# Nanobody mutations at the surface of a DUF433 protein

The nanobody covered a patch of helices and loops on its target, a bacterial DUF433 domain-containing protein. Nonpolar and aromatic side chains made up much of this surface, alongside several acidic residues and a histidine-bearing loop.

Target sequence: MSQRRIVVHSDPEILGGTPVFVGTRVPVKALLDYLEGGHRLDDFLDDFPTVTREQAVAVLEEGIQSLVGSSARAA

Starting nanobody: EVQLVESGGGLVQAGESLRLSCAASGSIANAIAAGWYRQPPGKQREGVAAILSDGDTDYAESVKGRFAISKANAKNTVYLQMNSLRPEDTAVYYCKVVGRYGSYWGQGTQVTVSS

Predicted complex (target, then binder):
Amino acid sequence: MSQRRIVVHSDPEILGGTPVFVGTRVPVKALLDYLEGGHRLDDFLDDFPTVTREQAVAVLEEGIQSLVGSSARAA
Amino acid sequence: EVQLVESGGGLVQAGESLRLSCAASGSIANAIAAGWYRQPPGKQREGVAAILSDGDTDYAESVKGRFAISKANAKNTVYLQMNSLRPEDTAVYYCKVVGRYGSYWGQGTQVTVSS
């Protein structure tokens, strides 16, 4: 009964299959690079207009959930 | 610190093209991203196009297929090719470079499209 969000897509024509936000050419790693660089989520969303806040939050939630062990069976 | 200077703006007729340049005072090869924003008269500044360090690009829907962002790391320059210009593209266009220690903005260049 898990609700699954399709927020990441791999396409060999985009950066050799690097995972991107669905419907965009923006790599998911770019969000990580922004946050590691001390930039805000809003700064990232402003720079990449094809990425929605919902997609960015969903990626962060899924990543954190995968690590905190409550979904170890699904990983 | 990186300083950015935009050029290439001007007055053009609808349907024409312009190419904007953004010259950086230092290397942009290690920037996380670079991009162009615009501020139409009386409106908030909005993102137009971005290019990532790996060369991939993102565009606002209103300019997709008409505008193309590129960069030349050897020249420390970011470009915006604007084709099929429309009166609603009228704005001050700003260059932005996103580094690991801060973001840098140019002072803007005016683009005016008359019909």

Every structure and every statement about binding here came from computation, not from experiment. Residues were numbered sequentially along each chain, without an antibody numbering scheme. Each mutant was made from, and compared with, the best design so far, called the incumbent.

## CDR2 and the salt bridge

The first mutant combined Ala50Arg, Leu52Met and Asp56Lys in the binder's CDR2. Ala50 had rested on target Phe48, Leu52 on target Pro27, Ala30 and Phe48, and Asp56 on target Leu15. It was expected to be a weaker binder. No reliable pose emerged, though a long, charged arginine may have fitted poorly beside the phenylalanine ring.

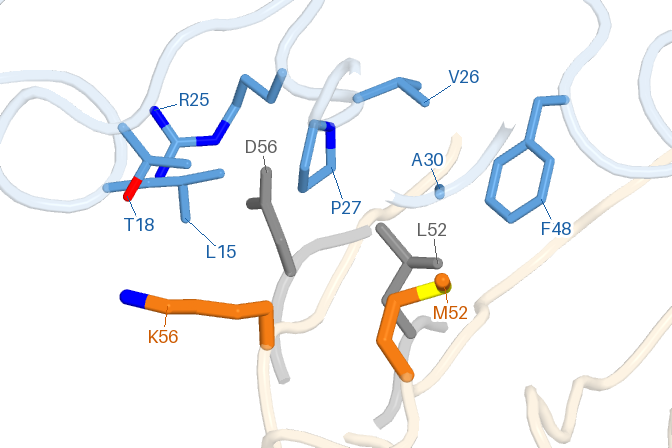
Leu52Met and Asp56Lys are shown with old side chains in gray, new ones in orange, and target residues including Leu15, Pro27, Ala30 and Phe48 in blue. Here and below, any dashes link polar atoms that lie close in one sampled model; the text follows the consensus of the predictions, so the two can differ.

Lys96His replaced the CDR3 lysine that formed a salt bridge with target Asp47. A weaker binder was predicted, and its position on the target was uncertain. Histidine, shorter and mostly uncharged, probably could not maintain the ion pair.

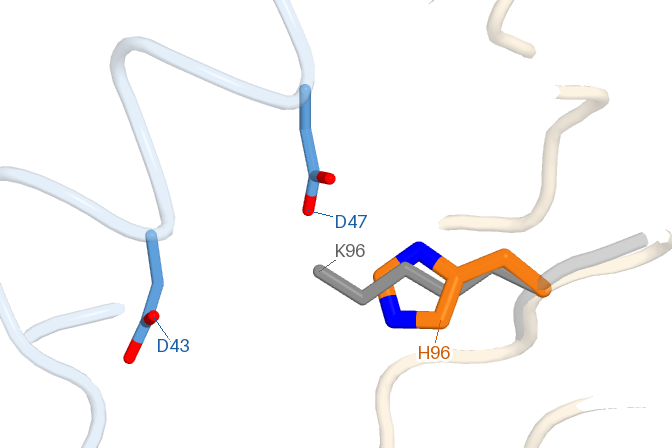
Lys96His is shown with target Asp43 and Asp47.

Asp54Leu, Asp56Asn and Tyr59Arg came together. Asp56 had lain against target Leu15, while Asp54 only grazed target Leu15 and Pro27, and Tyr59 brushed target Pro49 and Thr50. Expected binding was about the same, so the starting design remained the incumbent. Asn56 met target Leu15 and Pro27 and hydrogen-bonded to the Arg25 backbone, but Leu54 found no lasting contact and Arg59 stayed peripheral.

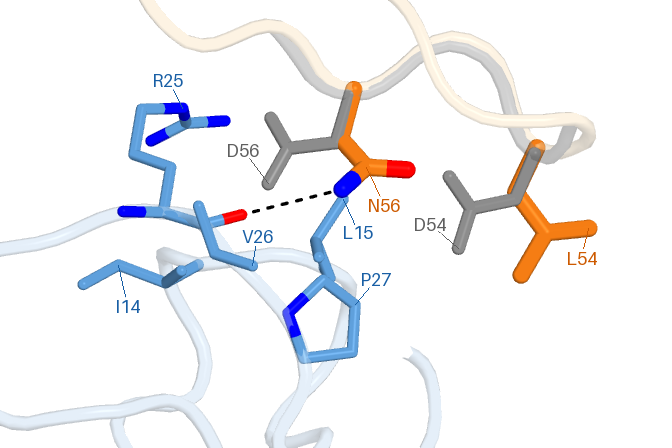
Asp56Asn and Asp54Leu are shown near target Leu15, Arg25 and Pro27.

## CDR3 and the His39 loop

Another mutant carried Asp58Glu, Gly99Ala and Ser103Asp. Asp58 had contacted target Val26, Phe48 and Thr50, hydrogen-bonding to both the side chain and backbone of Thr50. The Gly99 backbone had bonded to target His39, which Ser103 skimmed. The mutant was expected to be a weaker binder and could not be placed with confidence. Lengthening residue 58 may have upset its hydrogen bonds, although that mutation was not isolated.

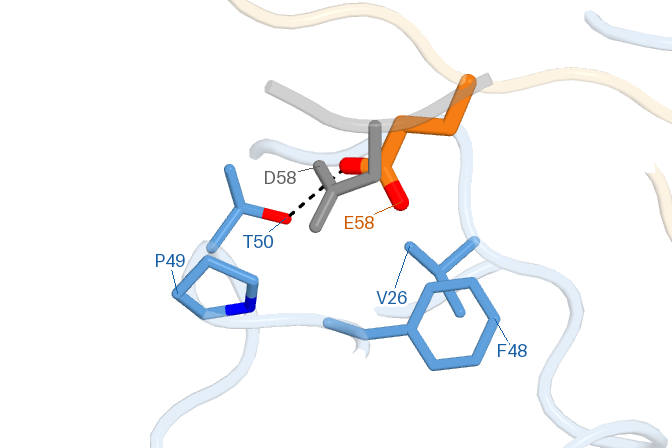
Asp58Glu is shown with target Val26, Phe48, Pro49 and Thr50.

Gly99Asp alone altered the residue whose backbone bonded to target His39. Predicted binding hardly moved, and the mutation was not kept. The bond persisted, consistent with an interaction that needed no particular side chain.

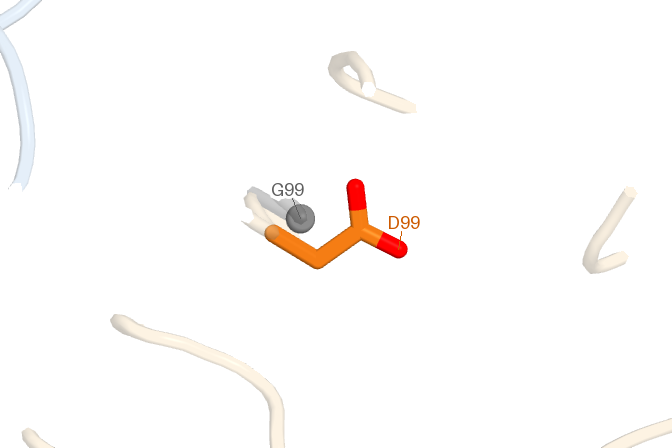
Gly99Asp is shown, with no target residue near enough to draw.

Gly102Leu added a side chain where the binder made only glancing contact with target His39. This mutant was expected to be a stronger binder and became the incumbent. Leu102 itself remained marginal, but neighboring Tyr101 now lay against target Gly38. The benefit may have been indirect, with loss of a flexible glycine steadying CDR3.

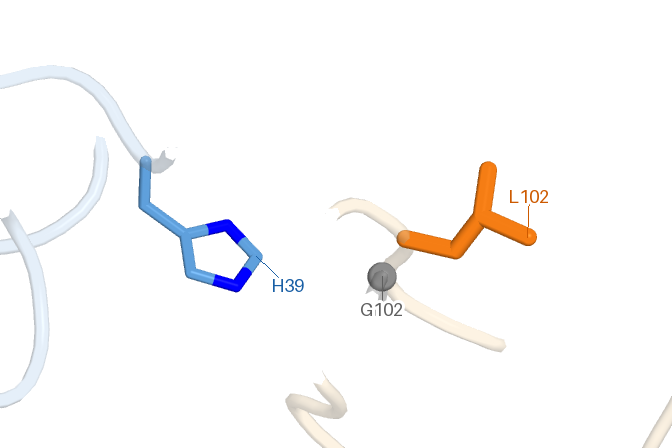
Gly102Leu is shown with target His39.

## The Leu15 and Pro27 patch and its surroundings

Asp56Val replaced an aspartate that, in the incumbent, sat against target Leu15 and Pro27. The prediction was for a stronger binder, and the mutation was carried forward. Val56 touched the same residues, whose nonpolar side chains likely suited it better than they did a carboxylate.

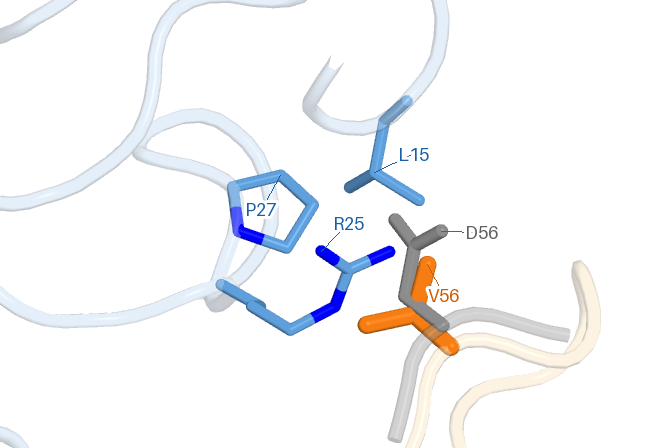
Asp56Val is shown with target Leu15, Arg25 and Pro27.

Leu52Met, Asp58Glu and Tyr59Asn were then combined. Leu52 had covered target Pro27, Ala30 and Phe48, Asp58 had bonded to target Thr50, and Tyr59 had lain at the fringe. A much weaker binder was expected. Met52 retained the leucine's partners and Asn59 had no stable contact, while Glu58 reached only target Val26. Loss of the Thr50 hydrogen bonds and of residue 58's contact with Phe48 was the likeliest cause.

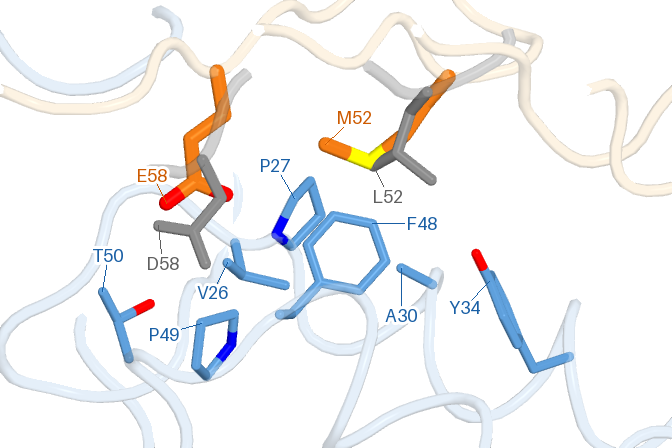
Asp58Glu and Leu52Met are shown near target Val26, Pro27, Phe48 and Thr50.

The next mutant joined Asp54Met, Gly99Ala and Ser103Val. Asp54 had lacked a consistent partner, Gly99 had bonded through its backbone to target His39, and Ser103 had grazed that histidine. It was expected to be a stronger binder, and all three mutations entered the incumbent.

Met54 settled on target Leu15 and Pro27, Ala99 preserved the backbone bond, and Val103 stayed at the edge. Binder Val56 also reached target Arg25 and binder Tyr101 bonded to the target Glu36 backbone, while binder Tyr37 stopped packing against target Asp46. Fuller nonpolar coverage may have helped, but no single mutation could be credited.

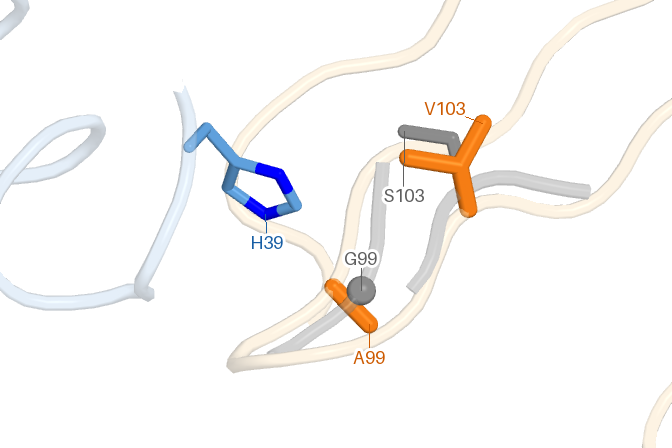
Gly99Ala and Ser103Val are shown with target His39.

## The Phe48 contact and the interface rim

Ala50Glu, Leu52Asn and Leu102Trp changed two residues resting on target Phe48 and one skimming target His39. Expected binding was far weaker, with no dependable pose. Placing charged and polar groups against a nonpolar surface was plausibly costly, though the bulky tryptophan may also have contributed.

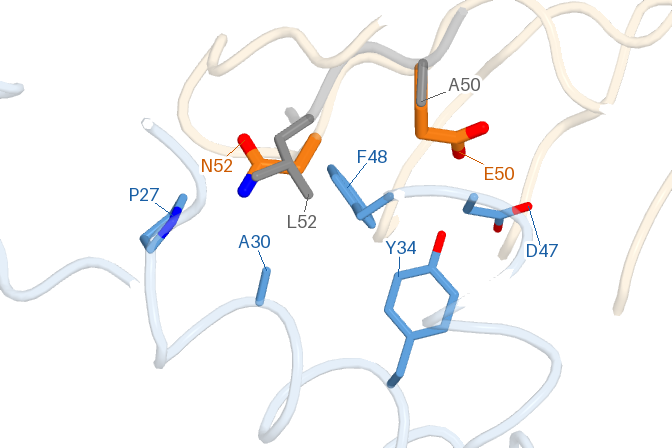
Leu52Asn and Ala50Glu are shown with target Pro27, Ala30, Tyr34, Asp47 and Phe48.

Ala29Pro altered a CDR1 residue with no regular target contact. The mutant was expected to be a comparable binder and was set aside. Proline likewise made no lasting contact, which probably explained the result.

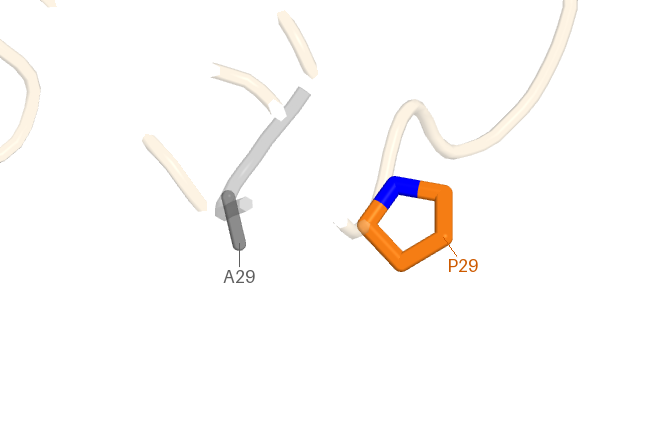
Ala29Pro is shown with the old binder overlaid on the new pose and no target residue close enough to draw.

Leu52Val, Ala99Pro and Tyr101Lys followed. Leu52 had contacted target Pro27, Ala30 and Phe48, and Ala99 had bonded to target His39. Tyr101 had lain over target Gly37 and Gly38, bonding to the backbones of Glu36 and Gly37. The combination was expected to be a much weaker binder. Without a trustworthy pose, each mutation remained suspect: valine has less reach, proline lacks a backbone amide hydrogen, and lysine offers no flat ring.

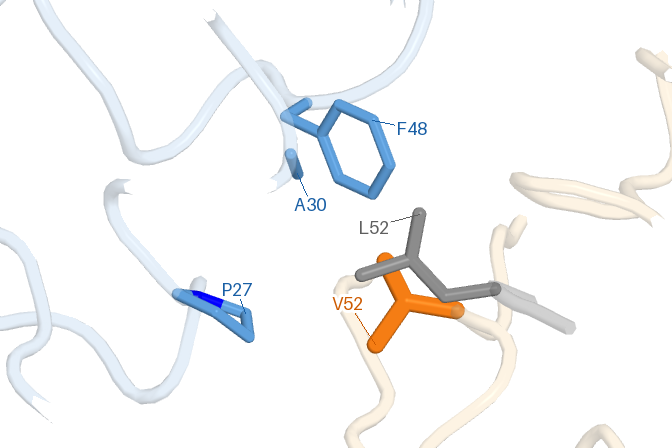
Leu52Val is shown with target Pro27, Ala30 and Phe48.

Tyr59Leu replaced a side chain that brushed target Pro49 and Thr50. Predicted binding was essentially unchanged, and the incumbent stood. Leu59 was equally peripheral, suggesting that this position mattered little. Elsewhere, binder Tyr37 regained its packing against target Asp46, and binder Met54 left target Leu15.

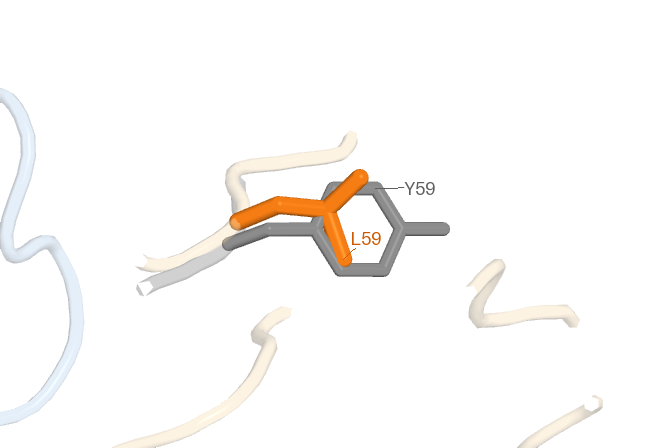
Tyr59Leu is shown, with no target residue within drawing distance.

Ile32Leu, Leu52Phe and Tyr101Ser spanned all three CDRs. Ile32 had touched target Asp33 and Tyr34, Leu52 the patch around target Phe48, and Tyr101 the target stretch from Glu36 to Gly38. A far weaker binder was predicted.

Leu32 and Phe52 kept their predecessors' partners, but Ser101 only grazed target Gly37 and His39. Binder Met54 lost target Pro27, while the binder Arg100 backbone gained a bond to target His39. Losing the tyrosine's interactions seemed the likeliest explanation, although crowding by phenylalanine could not be excluded.

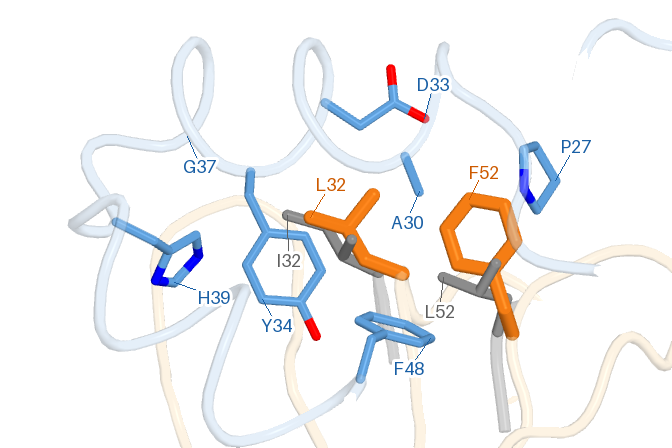
Leu52Phe and Ile32Leu are shown near target Pro27, Ala30, Asp33, Tyr34 and Phe48.

Arg100Val removed an arginine that hydrogen-bonded to the target Glu36 backbone. The mutant was expected to bind about as well as the incumbent and was not adopted. Val100 just reached target Gly37, binder Tyr101 lost its own bond to Glu36, and binder Met54 left target Leu15. The bonds to Glu36 therefore appeared dispensable.

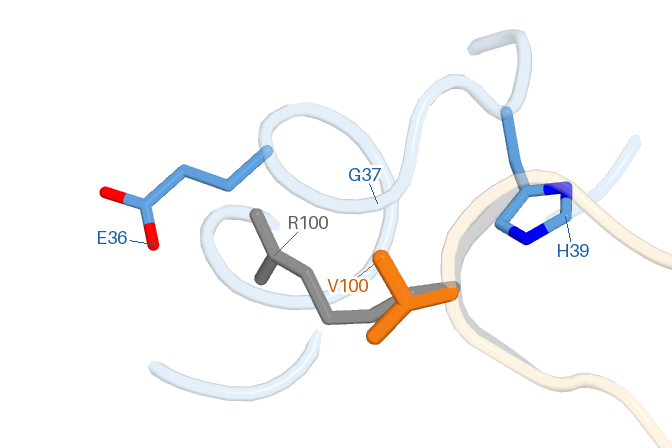
Arg100Val is shown with target Glu36, Gly37 and His39.

Leu52Met alone changed the residue lying on target Pro27, Ala30 and Phe48. Neither a stronger nor a weaker binder was expected, and leucine was retained. Met52 held Ala30 and Phe48, while binder Met54 lost target Leu15 and Pro27 and binder Val56 lost target Arg25. A flexible nonpolar chain seemed acceptable here, pointing to the accompanying mutations as the problem in earlier mutants containing Met52.

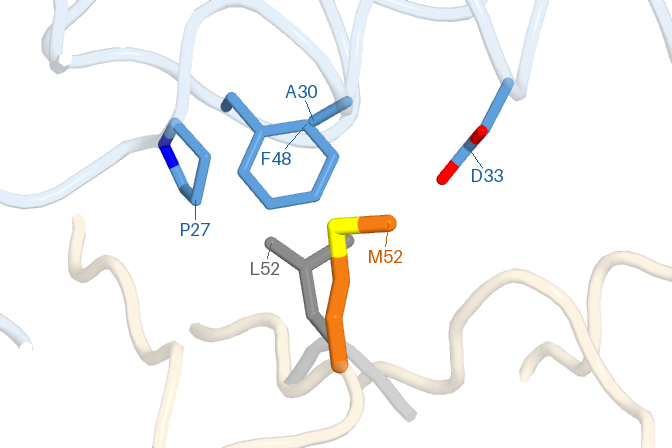
Leu52Met is shown with target Pro27, Ala30, Asp33 and Phe48.

## The whole interface

The best design carried Asp54Met, Asp56Val, Gly99Ala, Gly102Leu and Ser103Val. It was expected to be a much stronger binder than the starting nanobody, and its interface was modelled with moderate confidence.

Final sequence: EVQLVESGGGLVQAGESLRLSCAASGSIANAIAAGWYRQPPGKQREGVAAILSMGVTDYAESVKGRFAISKANAKNTVYLQMNSLRPEDTAVYYCKVVARYLVYWGQGTQVTVSS

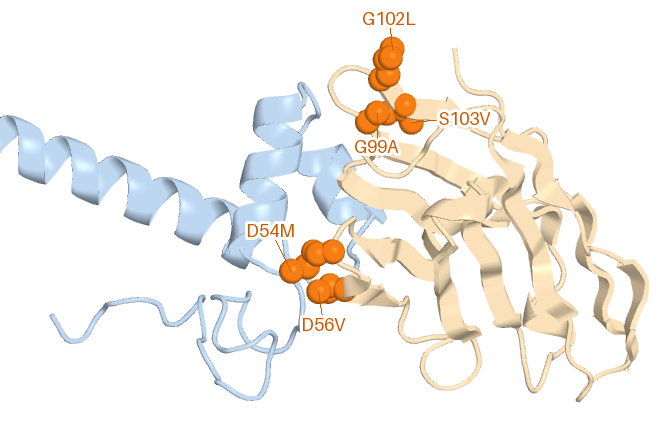
The final complex is shown with the target in pale blue, the binder in pale orange, and side chains that differ from the start as orange spheres.

The predictions favored nonpolar CDR2 side chains over target Leu15, Pro27, Ala30 and Phe48: alanine at binder position 50, leucine or methionine at 52, and valine at 56. Methionine at 54 had less support, since its contacts could be lost at little predicted cost. In CDR3, they favored tyrosine at 101 against the target's glycines and leucine over glycine at 102.

The favored polar anchors were binder Asp58 at target Thr50 and binder Lys96 at target Asp47. Binder Ile32, Ala33 and Val98 covered target Tyr34, and framework Tyr37 bonded to target Asp46 and Asp47, though none of these was varied alone. Binder positions 29, 59 and 100 tolerated the single mutations tried.

The predictions argued against histidine at binder position 96. Less directly, through combined mutants, they also disfavored charge at 50, a polar residue at 52, glutamate at 58, proline at 99 and loss of the aromatic ring at 101.